User: My target is a Cof-type HAD-IIB family hydrolase from Bacilli: MPKLLLLDIDGTLLDSHKKLPESAKQALRQARLNGHDLAIATGRGPFMIKEILEELEIDTYITFNGQYISHKGETVHKEAVDTEMLKEIYKYAEKQNHPLVFMNEEKMISSIDYHPDIDESIKTLKIPHPEMEEDFHLNNEIYQALVFCEKDEEQQYHDTFKEVDFVRWHRVSCDITPKGGSKASGIKHLIRATGHAIEDTIAFGDGLNDLLMMDVAGFSVAMENGHEETKKRASYVTGHVDHDGLANAFKYLKLI
My starting binder is a nanobody: EVQLVESGGGLVQTGGSLRLSCTASGSLSSFKFMGWYRQVPGTQYELVAGISSKGFTLYEDSVKGRFTISRDNAKNTLYLQMNSLKPEDTGMYYCAGQEGARAEPSWGQGTQVTVSS
How does it sit?

Reply: Its CDR2 covers the target's Ile202, Gly218, Phe219 and Leu253, while CDR1 and CDR3 reach the stretch from Lys231 to Val237. Numbering is sequential along each chain, not an antibody scheme. Every structure and binding outcome here is predicted rather than measured.

User: Binder Phe56 lies against target Lys3, Ile202, Gly218, Phe219 and Leu253; Gly100 grazes Lys232 and Ala234. Does F56V with G100H cost us predicted binding?

Reply: Yes, a great deal. No reliable pose emerges, perhaps because valine cannot cover that largely hydrophobic patch.

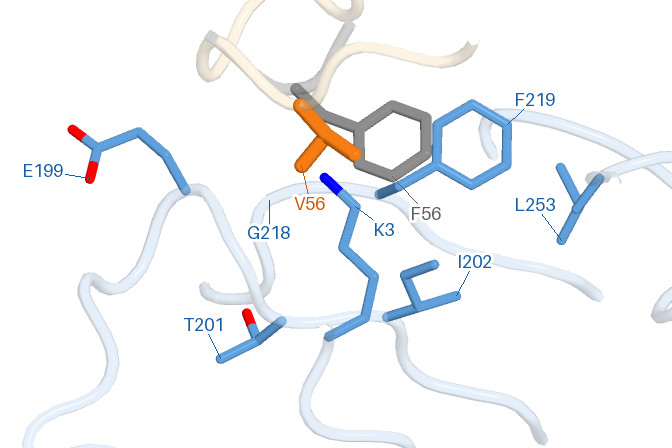
F56V near target Ile202, Phe219 and Leu253, with the old side chain gray, the new orange and target residues blue. Throughout, dashed lines are the polar contacts of just the one model drawn; the text follows the consensus of the predictions, so the two can differ.

User: Binder Arg102 forms a salt bridge with target Glu224 but sits near the like-charged Lys231. True or false: R102I with F56A would cost predicted binding.

Reply: True, heavily. The model cannot place this variant. Losing either the ring or the salt bridge could be responsible.

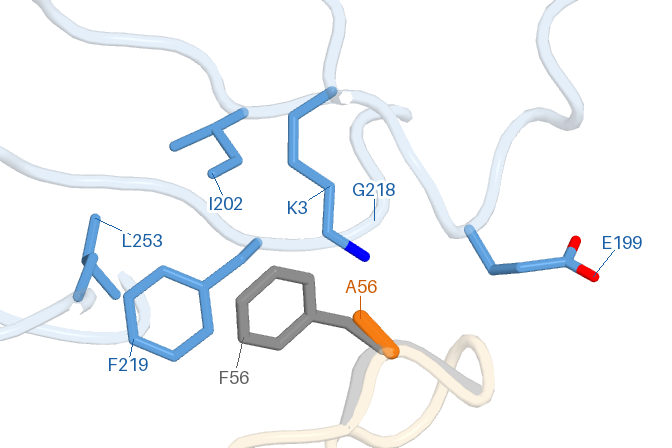
F56A overlaid on the parent pose, near target Ile202 and Phe219.

User: Binder Lys32 hydrogen-bonds to the target backbone at Met214 and Arg233, and Lys54 at Asp215. Rate K32I with K54N as positive, negative or null for predicted affinity.

Reply: Strongly negative, most likely, with no dependable pose. Isoleucine cannot donate side-chain hydrogen bonds, and asparagine may fall short.

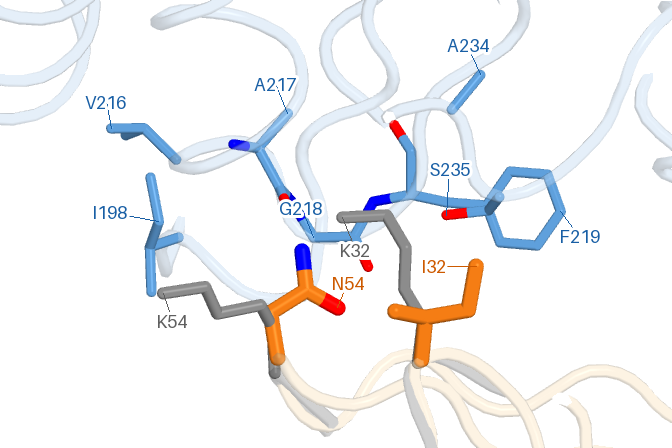
K32I and K54N overlaid on the parent pose, near target Val216, Gly218 and Ser235.

User: Binder Ser52 hydrogen-bonds to the target's Gly218 backbone. Ala101 makes a backbone hydrogen bond with target Ala234 and touches Tyr236 and Val237. In the model, does S52R with A101I tighten or loosen the complex?

Reply: It loosens it sharply, leaving the placement uncertain. Both substitutions add bulk where room may be scarce.

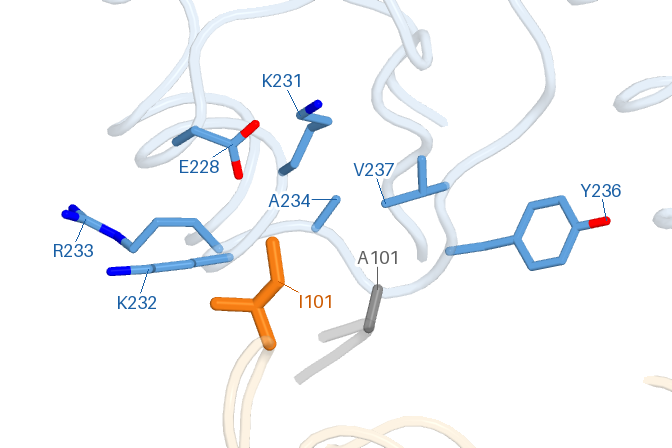
A101I overlaid on the parent pose, near target Ala234, Tyr236 and Val237.

User: Binder Leu58 rests against target Tyr252, Leu253 and Lys254. Does L58Y with A101Q cost us predicted binding?

Reply: Yes, much is lost, and no convincing complex forms. Either larger side chain could crowd the interface.

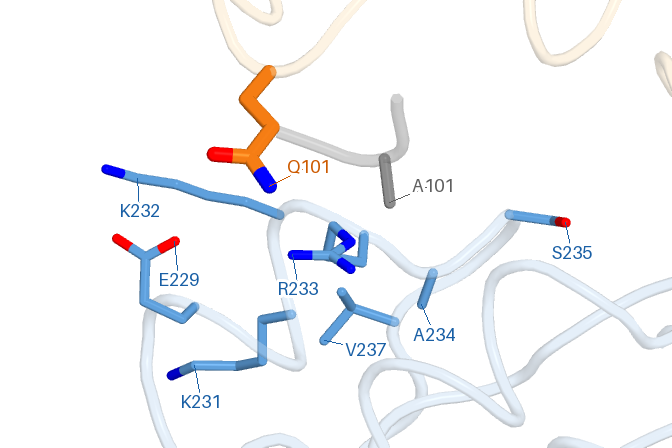
A101Q overlaid on the parent pose, near target Lys231, Ala234 and Val237.

User: Back to the two backbone-binding lysines. True or false: K32V with K54Y would cost predicted binding.

Reply: True, by a wide margin. The pose is unresolved, possibly because neither replacement offers a flexible amine to the target's carbonyls.

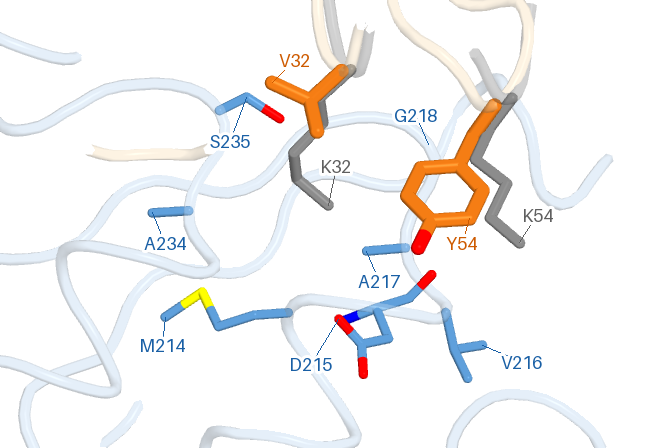
K32V and K54Y overlaid on the parent pose, near target Met214 and Asp215.

User: Binder Phe56 and Leu58 both touch target Leu253. Rate F56V with L58P for predicted affinity.

Reply: Very negative, most likely, without a trustworthy pose. Valine shrinks the hydrophobic surface, and proline may distort CDR2.

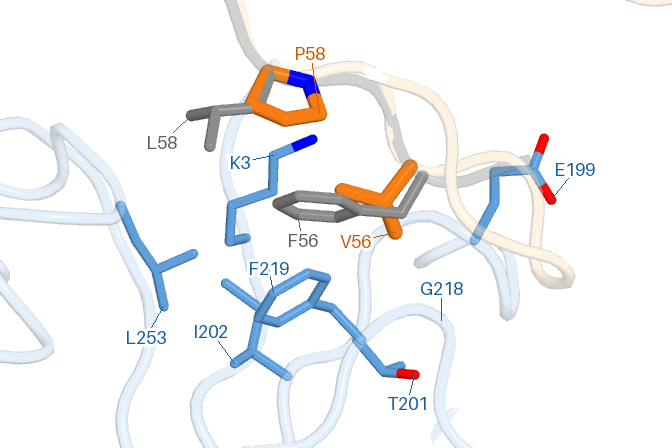
F56V and L58P overlaid on the parent pose, near target Phe219 and Leu253.

User: Binder Tyr59 only brushes target Lys254, and Ala101 sits by Ala234, Tyr236 and Val237. In the model, does Y59F with A101G tighten or loosen the complex?

Reply: It tightens it, and this variant becomes the parent sequence. Phe59 still brushes Lys254, while Gly101 skims target Lys231, Lys232 and Val237 without the Ala234 bond. Binder Phe33 and Tyr37 gain contact with target Tyr252, Tyr37 through a hydrogen bond too, while Lys32 and Ser52 lose their bonds to Arg233 and Gly218. Glycine may let the binder settle differently, though neither substitution is isolated.

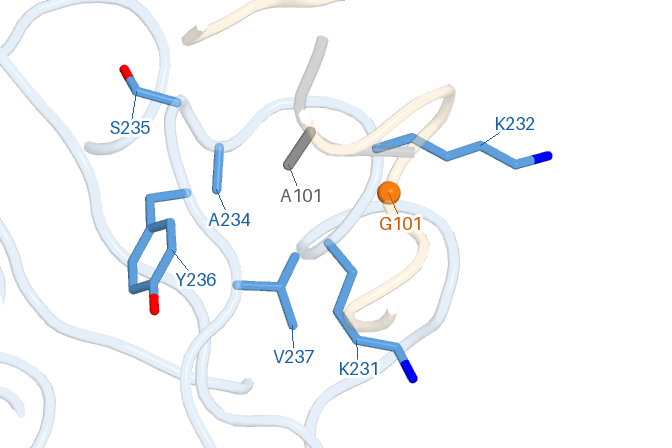
A101G near target Lys231, Lys232 and Val237.

User: Binder Phe33 now touches target Phe219 and Tyr252, and Lys54 bonds to the Asp215 and Ala217 backbone. Does F33L with K54N cost us predicted binding?

Reply: Yes, severely. No pose is credible. Leucine may span the two target rings poorly, and asparagine lacks lysine's reach.

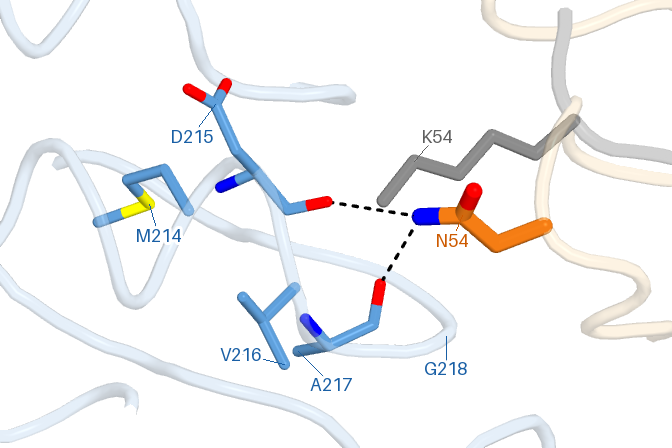
K54N near target Asp215 and Ala217.

User: Binder Phe56 now rests on target Ile202 and Phe219, with Lys54 bonded as before. True or false: K54R with F56T would cost predicted binding.

Reply: True, substantially. The binder adopts another pose, with Thr56 hydrogen-bonded to target Asp215 and Arg54 against the like-charged Arg233. Keeping a positive charge at 54 appears insufficient, at least without the ring at 56.

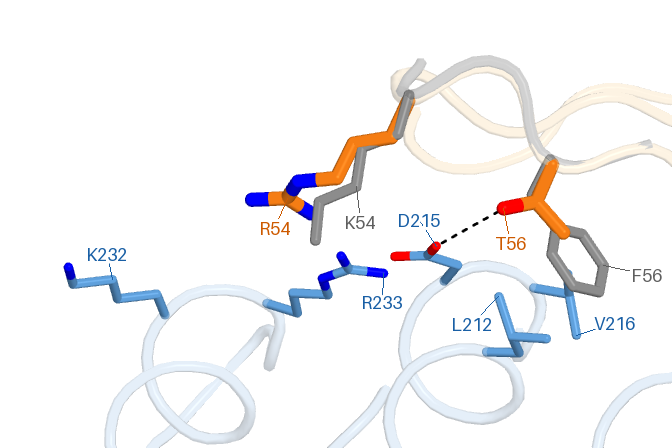
K54R and F56T near target Asp215 and Arg233, with the old binder overlaid on the new pose.

User: Binder Gln98 touches target Tyr236 and hydrogen-bonds to the Val237 backbone. Rate Q98V with F56V for predicted affinity.

Reply: Markedly negative, most likely. The pose changes, putting Val56 against target Leu212, Asp215 and Val216, and Val98 against Glu199 and Gly218. The ring and the amide may both help hold the parent's orientation.

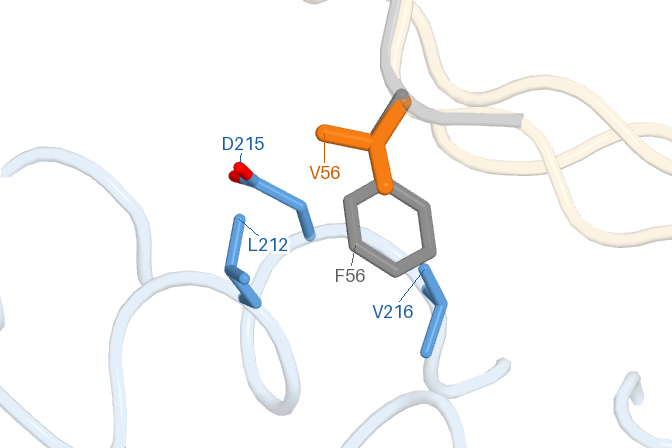
F56V near target Leu212, Asp215 and Val216, with the old binder overlaid on the new pose.

User: Binder Lys54 has its two backbone bonds, and Phe59 grazes target Lys254. In the model, does K54S with F59M tighten or loosen the complex?

Reply: It loosens it greatly, and no clear pose remains. Serine is probably too short for those bonds, though methionine may contribute.

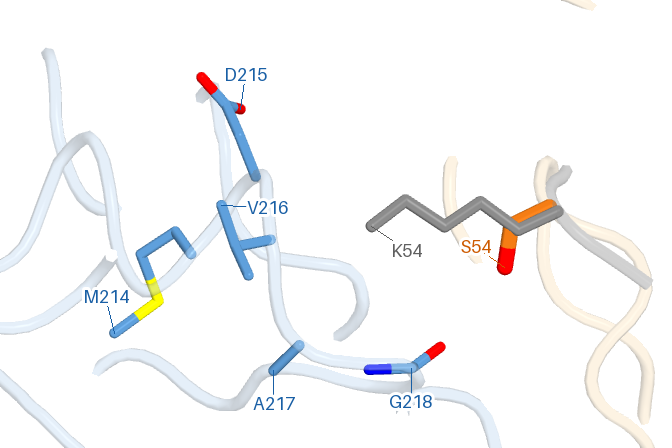
K54S overlaid on the parent pose, near target Asp215 and Ala217.

User: Binder Ser52 now touches target Phe219, and Gly101 skims Lys231, Lys232 and Val237. Does S52R with G101D cost us predicted binding?

Reply: Yes, a lot. The model finds no settled arrangement. Despite the target lysines near the aspartate, small size may matter more than charge pairing.

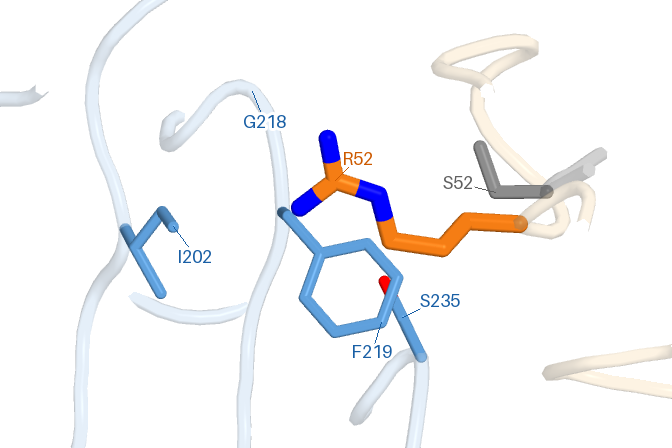
S52R overlaid on the parent pose, near target Gly218 and Phe219.

User: Binder Lys32 now touches target Arg233 and Ser235, and Gln98 bonds to Val237. True or false: K32F with Q98N would cost predicted binding.

Reply: True, considerably, with the docking left in doubt. The shorter amide may miss Val237, or the ring may fit poorly.

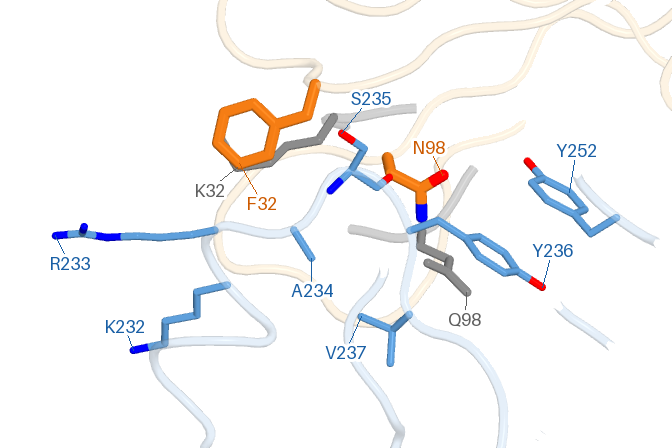
K32F and Q98N near target Arg233, Ser235 and Val237.

User: Binder Phe33 and Phe56 share target Phe219, also touching Tyr252 and Ile202 respectively. Rate F33W with F56W for predicted affinity.

Reply: Positive, most likely, making this the new parent sequence. Both keep those contacts. Trp33 adds target Tyr236 and a hydrogen bond to Tyr252; Trp56 adds Gly218 and a hydrogen bond to the Glu199 backbone. Binder Lys32 loses Arg233. Indole's broader face and NH donor plausibly suit a hydrophobic patch with polar edges, though the credit cannot be divided.

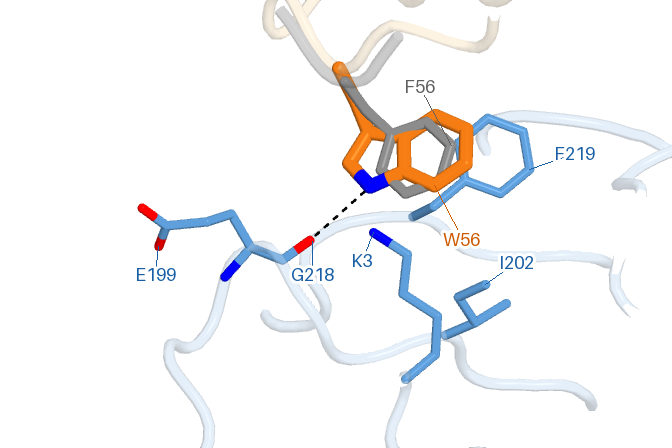
F56W near target Glu199, Ile202, Gly218 and Phe219.

User: Binder Gln98 still bonds to target Val237, and Gly100 grazes Lys231 and Lys232. In the model, does Q98M with G100S tighten or loosen the complex?

Reply: It loosens it drastically, with no believable pose. Methionine cannot donate glutamine's hydrogen bond, and serine may restrict the loop.

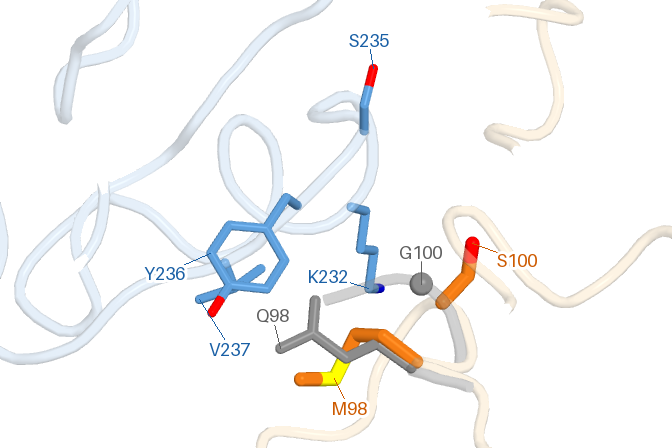
Q98M and G100S overlaid on the parent pose, near target Lys232 and Val237.

User: Which design is best overall, and what does this target want?

Reply: The best carries F33W, F56W, Y59F and A101G, and is predicted to bind far better than the start, with a confidently modelled interface. Its sequence is: EVQLVESGGGLVQTGGSLRLSCTASGSLSSFKWMGWYRQVPGTQYELVAGISSKGWTLFEDSVKGRFTISRDNAKNTLYLQMNSLKPEDTGMYYCAGQEGGRAEPSWGQGTQVTVSS

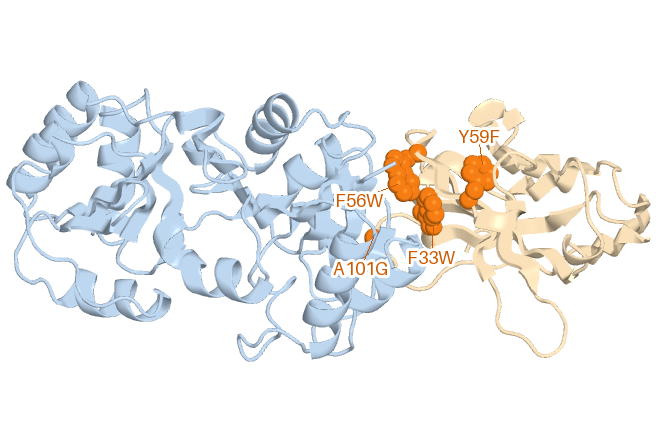
The final complex, with the target pale blue, the binder pale orange and changed side chains as orange spheres.

The predictions favor large aromatics at binder positions 33 and 56, ideally tryptophans, covering target Ile202, Phe219, Tyr236 and Tyr252. Binder Tyr37 and Leu47 also meet Tyr252, and Leu58 rests on target Leu253 and Lys254. Around this core, they favor binder Lys54 and Gln98 for hydrogen bonds to the target backbone, a retained Lys32, and small residues at 52, 100 and 101, with Gly101 finally bonding to the target's Lys231 backbone.

They disfavor shrinking either aromatic, enlarging those small residues, or replacing Lys54, Leu58 or Gln98. Because every variant changes two positions, each single-position preference remains an inference.